Biochemist: The target is a NifU family protein from Chloroflexota, possibly a single domain of it, and the binder is an antibody Fv.

Target sequence: MTDQTTTDEQRLKDLLQNISSYMEQYHNGWVKYVEFDGKVLKVQLGGACNGCDLTQTTLNGWIAGTIKPFFPQIESVEAV

Starting design: VH: QVQLVQSGAEVKKPGSSVKVSCKASGGSLDDYLVSWVRQAPGQGLEWMGGIAPLVRYPNYAQKFQGRVTITADESSAYMELSSLRSEDTAVYYCATLEIYKENYGFEYWGQGTLVTVSS VL: DIQMTQSPSTLSASVGDRVTITCRASQNVEKYVAWYQQKPGKAPNLLIYKASNLYTGVPSRFSGSGSGTEFTLTISSLQPDDLATYYCQQILDGRTFGQGTKVEVK

Folding the sequences together gives this model.
């Protein structure tokens, strides 16, 4: 049985893991999945980027920009 | 604005593999998603898959899952198609969109690479 | 994968005619459809994104409409430069193309 919401949730988690791995390797940061209601994706951001050019606002914008082309139905990505 | 330059035409035998490259001229692909689209002679466009290069996240069309591998580095993306058959003869395009624009259409296209599969 | 079915496959029209091309999705794609123009021997050019938004530099005689499963591309007054093949593409889940509509001169 295929559940569209569950399939999208797993795909989002997979993409967020790749994003988080990049952040951990190059920016001393991380992102974790919190919840997705079909329009709003909530994530948790953490860690510190010592000497990194990215701010938390820029990280959130970049995260949304990377995710939305794969999940255009997402209206916003919010950090909690 | 990005300019995409693809590798040259190739002639391949059935059963072999081909790897086509797509290089961003004078820049990087960090802020782009890159897709591969093919077109057999006299036929329509067929999306094969794409990649978010910076986070190295590929996705593939179901038809090509298992035969196509899409990879990238900072300035280039690559598409490798294995177990080639004559029906894989086509022009292969790379196409990109910018991650910060919310249009999600392919704005920039490479010049295309002809791959001919024949005995 | 989401299927996109274009009609007609070929369209003959005179310069000045209003041309309408239709694309049907196999499931609801909201407004996540793009339209492209392709001339022989060339890569496609983006015309319309998100069903109805005209891409920069595209002449205003081009327009797009629709949502859900049915979408149209309209050329209000066909010009010689518009003789090409047109493709719709859904971008909600994957990026599948319609089979194309070739526009020819009568």

How does it sit?

Structural biologist: On a mostly helical surface. Numbering sequentially along each chain, heavy-chain CDR-H2 covers the target's Asn18, Tyr22, Trp62 and Phe70, with backbone hydrogen bonds to Asn18. CDR-H3 lies along target residues from Trp62 to Pro72, and light-chain Tyr32 meets Pro72 in a loop. All structures and outcomes here are predictions, with no measured affinity behind them.

Biochemist: What does light-chain L92G do?

Structural biologist: It ranks lower than the starting design, which remains the parent. Leu92 only grazes the target's Phe70, Pro72 and Gln73, and glycine loses even that. It may also loosen CDR-L3.

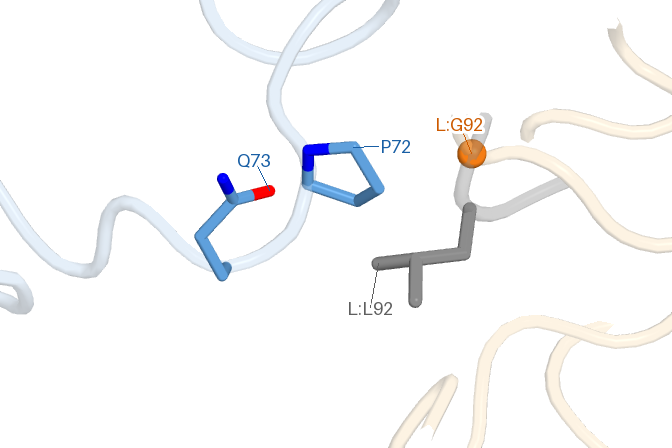
Light-chain L92G near target Pro72 and Gln73, with the old side chain gray, the new one orange and target residues blue. Each close-up shows one of several predicted models, with close polar atoms joined by dashes; the text counts only contacts that most of the models share.

Biochemist: And heavy-chain N59I/I99G/Y104V?

Structural biologist: A predicted loss. Ile59 still meets target Phe70, but Gly99 hardly reaches Gly65, and Val104 gives up the tyrosine's packing against Lys68, Pro69 and Pro72. Heavy-chain Glu102 also loses its salt bridge to target Lys68. Stripping CDR-H3 is a plausible cause, though no mutation is isolated.

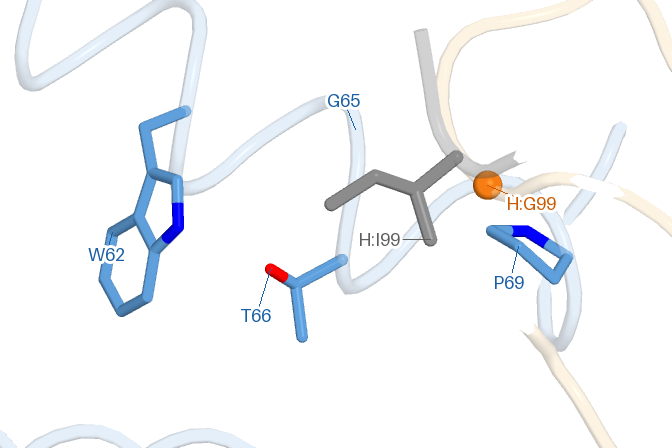
Heavy-chain I99G with target Trp62, Gly65, Thr66 and Pro69.

Biochemist: What about heavy-chain P58T?

Structural biologist: This variant ranks higher and becomes the parent. Neither residue has a steady target contact, but heavy-chain Val55 now packs against target Thr66, and heavy-chain Tyr57 against Asn18. Removing proline's backbone constraint may let CDR-H2 settle closer.

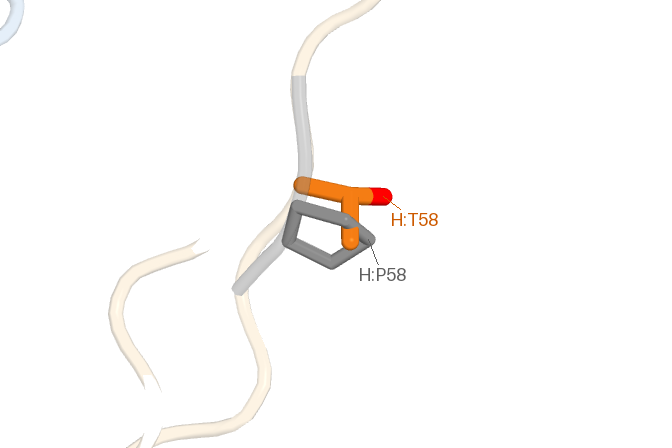
Heavy-chain P58T, with no target residue near enough to draw.

Biochemist: Heavy-chain L54Y/R56N?

Structural biologist: The predicted effect is negative. Asn56 keeps the backbone hydrogen bond to target Asn18. Tyr54 retains Trp62 and hydrogen-bonds to Thr66, but leaves Tyr22, and the contacts that came with Thr58 disappear. The bulkier ring may displace the loop.

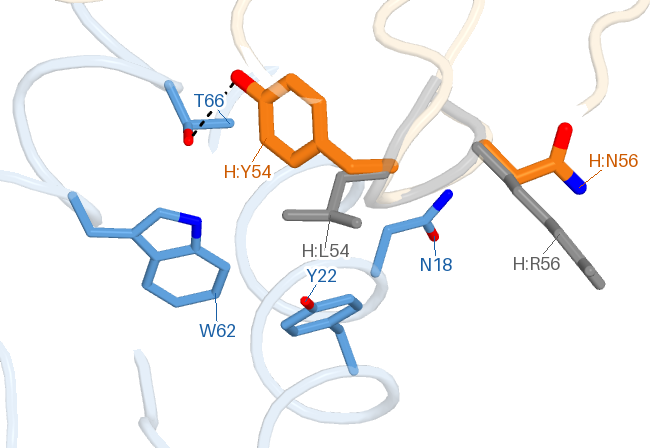
Heavy-chain L54Y/R56N with target Asn18, Tyr22, Trp62 and Thr66.

Biochemist: How does heavy-chain N59M fare?

Structural biologist: It ranks about level, so the parent stays. Methionine keeps target Phe70 and reaches Arg11, whose backbone gains a hydrogen bond from heavy-chain Tyr57. Heavy-chain Val55 loses Thr66, perhaps offsetting that.

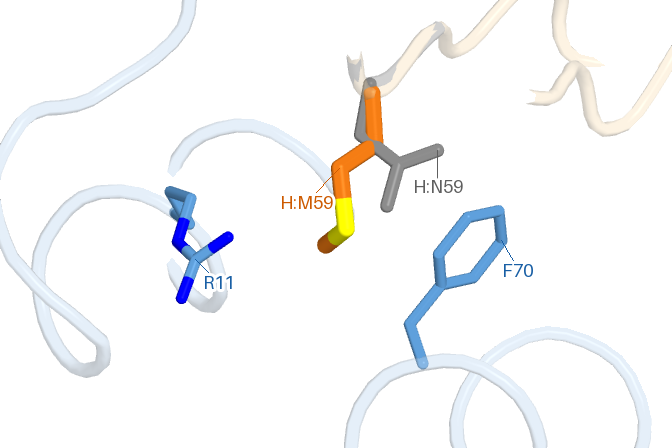
Heavy-chain N59M with target Arg11 and Phe70.

Biochemist: Take heavy-chain Y57V with light-chain Y32G/L92V.

Structural biologist: A large predicted loss, with no reliable pose. In the parent, Tyr57 covers the target's Asp14, Leu15, Asn18 and Phe70, Tyr32 holds Pro72, and Leu92 meets Gln73. All three shrink together, so the blame can't be divided.

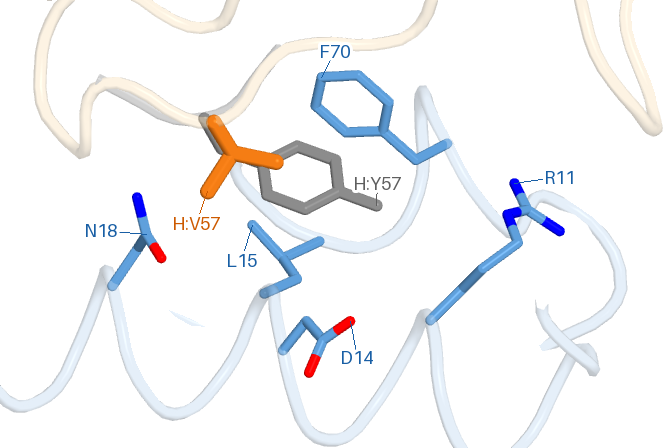
Heavy-chain Y57V, overlaid on the parent's pose, with target Arg11, Asp14, Leu15, Asn18 and Phe70.

Biochemist: And heavy-chain Y104F?

Structural biologist: It ranks far lower, and the model cannot place the antibody with confidence. Tyr104 packs against target Lys68, Pro69 and Pro72. Phenylalanine lacks only the hydroxyl, which shows no hydrogen bond to the target, so the contacts don't explain this.

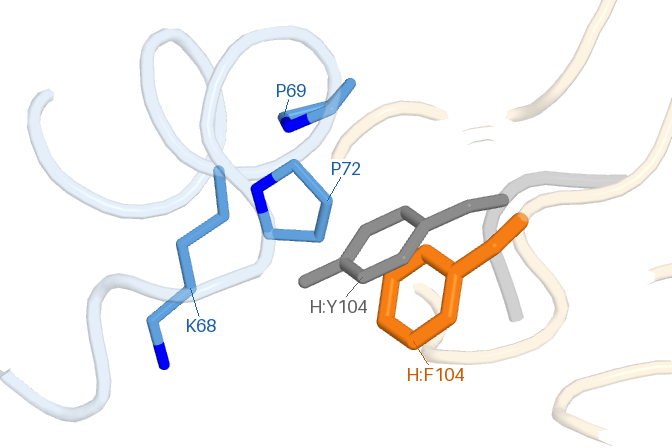
Heavy-chain Y104F, overlaid on the parent's pose, with target Lys68, Pro69 and Pro72.

Biochemist: What about heavy-chain I99K with light-chain D93S?

Structural biologist: A predicted gain, and both are carried forward. Lys99 keeps isoleucine's packing against target Gly65 and Pro69 and adds a hydrogen bond to Thr66, while heavy-chain Tyr100 picks up Gly65. Ser93 gives up a salt bridge to target Arg11 but removes a like charge near Asp8. Either mutation could be responsible.

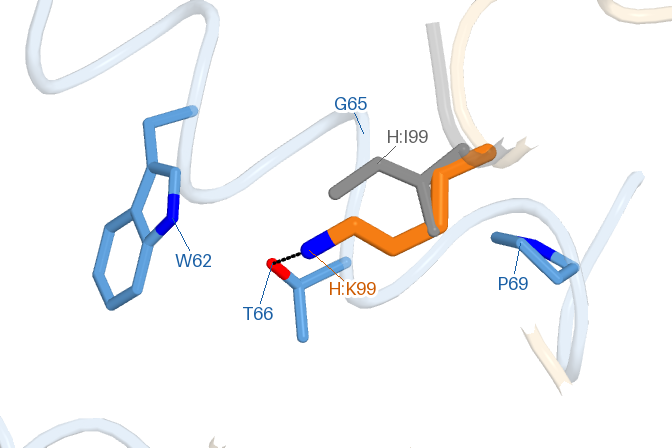
Heavy-chain I99K with target Trp62, Gly65, Thr66 and Pro69.

Biochemist: Light-chain L92A?

Structural biologist: The predicted effect is neutral, and leucine stays. Packing against target Pro72 and Gln73 fades to a light touch, while light-chain Ser93 gains a hydrogen bond to Gln4. A small side chain seems sufficient here, although glycine fell short in an earlier parent.

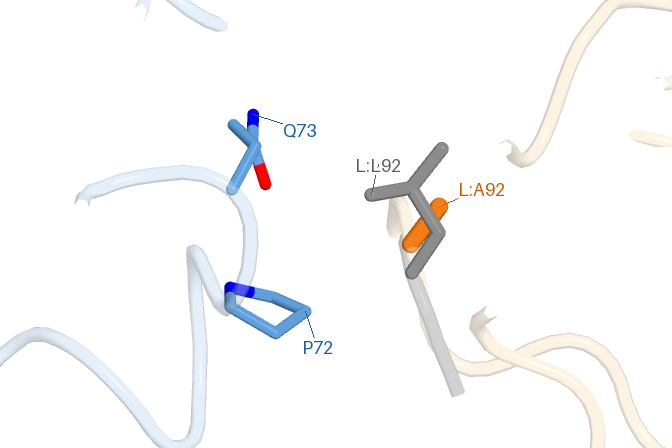
Light-chain L92A with target Pro72 and Gln73.

Biochemist: Heavy-chain L54G/K99R?

Structural biologist: That ranks lower. Gly54 loses target Trp62 and only brushes Tyr22. Arg99 keeps Gly65 and the Thr66 hydrogen bond but loses Pro69. Uncovering the two aromatic rings probably costs something, though arginine may contribute.

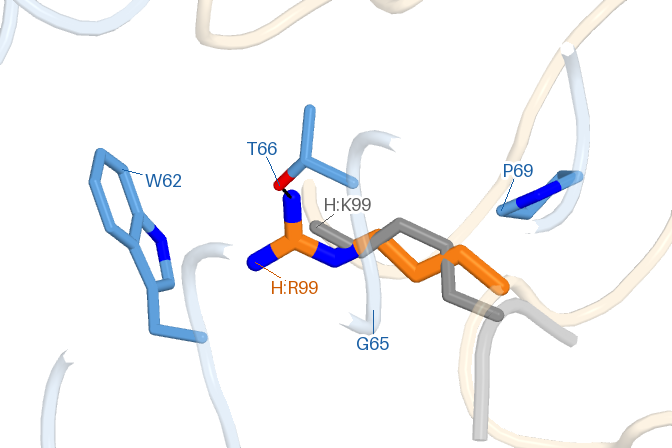
Heavy-chain K99R with target Trp62, Gly65, Thr66 and Pro69.

Biochemist: How about heavy-chain L33V with light-chain Y32F/I91Y?

Structural biologist: The predicted effect is positive, making this the parent. Val33 adds target Pro69 to Phe70. Phe32 loses the hydrogen bond to Pro72's backbone but packs against Pro72 and Gln73, and Tyr91 rests on Pro72, which isoleucine scarcely reached. Aromatic rings pack well against proline, which may outweigh that loss and two other lost hydrogen bonds: heavy-chain Lys99 to target Thr66, and light-chain Arg95 to Pro69's backbone. The credit belongs to the set.

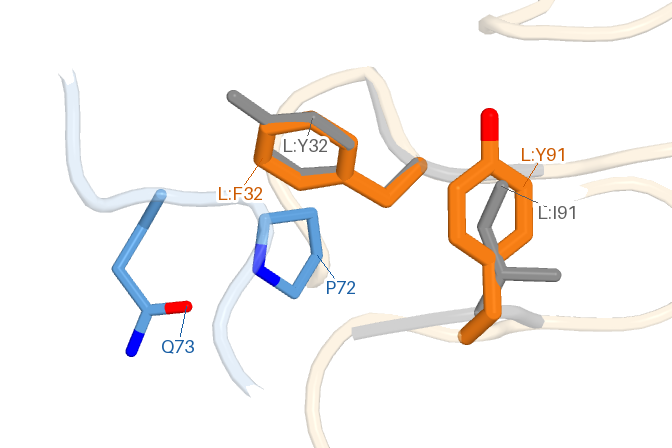
Light-chain Y32F/I91Y with target Pro72 and Gln73.

Biochemist: What does heavy-chain Y57S do?

Structural biologist: It gives a predicted loss. Serine hydrogen-bonds to target Asn18 but abandons Asp14, Leu15 and Phe70, and heavy-chain Val55 and Arg56 lose their backbone bonds to Asn18. The ring seems to brace the whole loop.

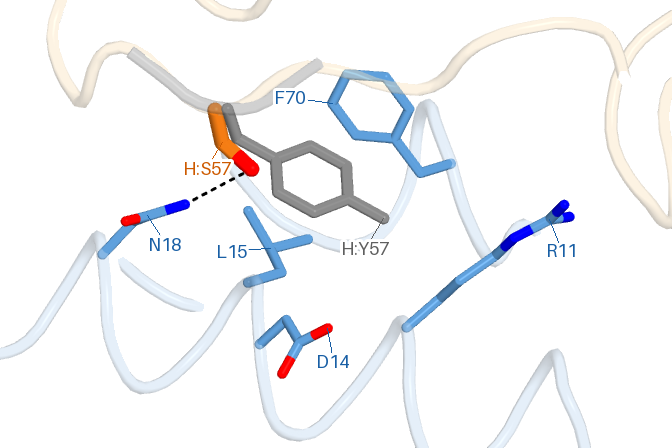
Heavy-chain Y57S with target Arg11, Asp14, Leu15, Asn18 and Phe70.

Biochemist: And heavy-chain Y57K?

Structural biologist: It ranks far lower, with no dependable pose. Lysine could in principle pair with target Asp14, but a flexible, charged chain presumably cannot replace a broad ring against Leu15 and Phe70.

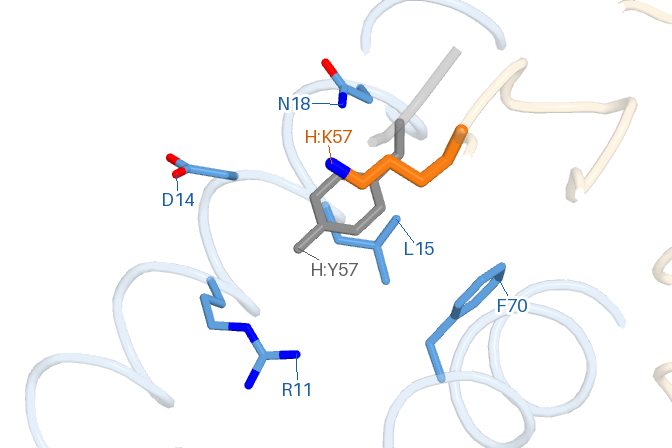
Heavy-chain Y57K, overlaid on the parent's pose, with target Arg11, Asp14, Leu15, Asn18 and Phe70.

Biochemist: Light-chain Y91H?

Structural biologist: The ranking is essentially unchanged, and tyrosine stays. Histidine also packs against target Pro72, suggesting that either flat ring serves.

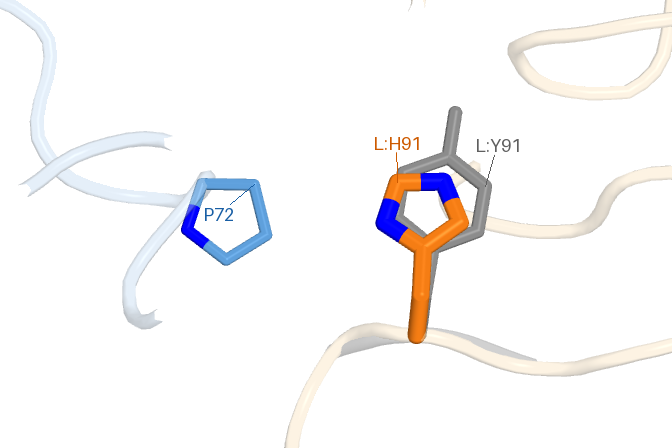
Light-chain Y91H with target Pro72.

Biochemist: What about heavy-chain Y57T/Y100R/Y104T?

Structural biologist: The predicted effect is strongly negative. Thr57 keeps target Leu15 and hydrogen-bonds to Asn18, but loses Asp14 and Phe70. Arg100 leaves Gly65 and just skims Lys68, while Thr104 lets go of Lys68 and Pro69. Heavy-chain Val55 also loses target Tyr22, and heavy-chain Arg56 its bond to Asn18. Removing three rings together probably leaves too little packing.

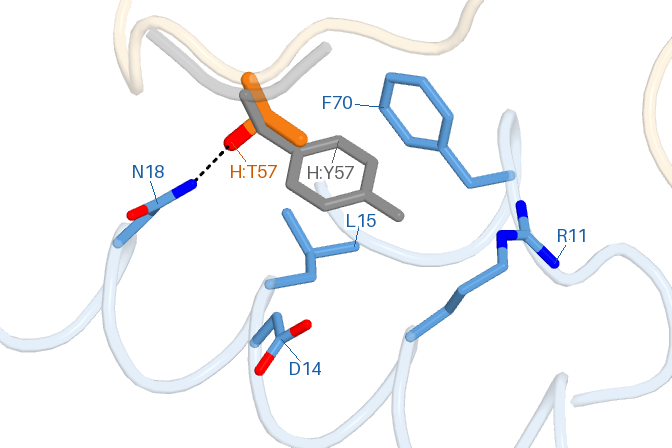
Heavy-chain Y57T with target Arg11, Asp14, Leu15, Asn18 and Phe70.

Biochemist: And heavy-chain E102T?

Structural biologist: It ranks about the same, so the parent stands. Glu102 by now only grazes target Lys68, and threonine makes no lasting contact, while heavy-chain Lys99 regains its hydrogen bond to Thr66. The acid appears dispensable.

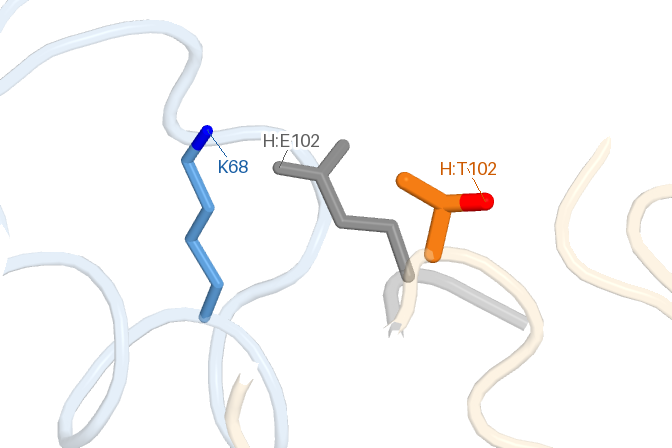
Heavy-chain E102T with target Lys68.

Biochemist: Which design is best overall?

Structural biologist: The one with heavy-chain L33V/P58T/I99K and light-chain Y32F/I91Y/D93S. It ranks far higher than the start, with a confidently predicted interface.

Final design: VH: QVQLVQSGAEVKKPGSSVKVSCKASGGSLDDYVVSWVRQAPGQGLEWMGGIAPLVRYTNYAQKFQGRVTITADESSAYMELSSLRSEDTAVYYCATLEKYKENYGFEYWGQGTLVTVSS VL: DIQMTQSPSTLSASVGDRVTITCRASQNVEKFVAWYQQKPGKAPNLLIYKASNLYTGVPSRFSGSGSGTEFTLTISSLQPDDLATYYCQQYLSGRTFGQGTKVEVK

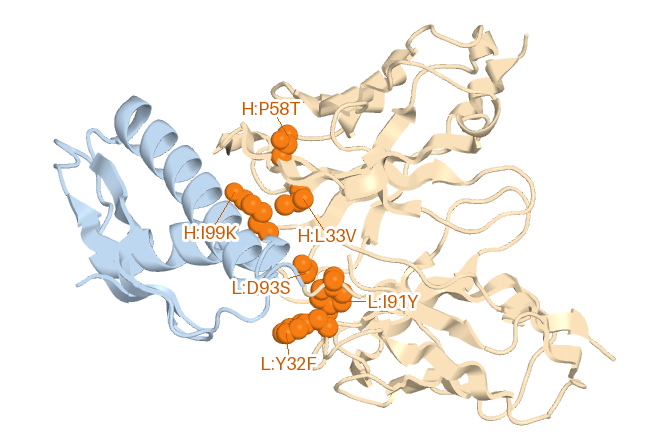
The final complex, with the target pale blue, the binder pale orange and side chains that differ from the start as orange spheres.

Biochemist: So what does this target want?

Structural biologist: The predictions favor close, largely hydrophobic packing. In the heavy chain, that means Tyr57 over target Leu15 and Phe70, Tyr104 against Lys68 and Pro69, and aliphatic Leu54 and Val55 on Tyr22 and Trp62, with the CDR-H2 backbone bonded to Asn18. They prefer threonine to proline at heavy-chain 58. Light-chain rings at 32 and 91 around target Pro72, light-chain Ser93, and heavy-chain Val33 and Lys99 beside target Pro69 are favored too, though only in combinations.

Heavy-chain 59 and 102 tolerate the single substitutions tried. The predictions argue against small or charged replacements for heavy-chain Tyr57, even phenylalanine for heavy-chain Tyr104, glycine at light-chain 92, and trading broad packing for a lone hydrogen bond.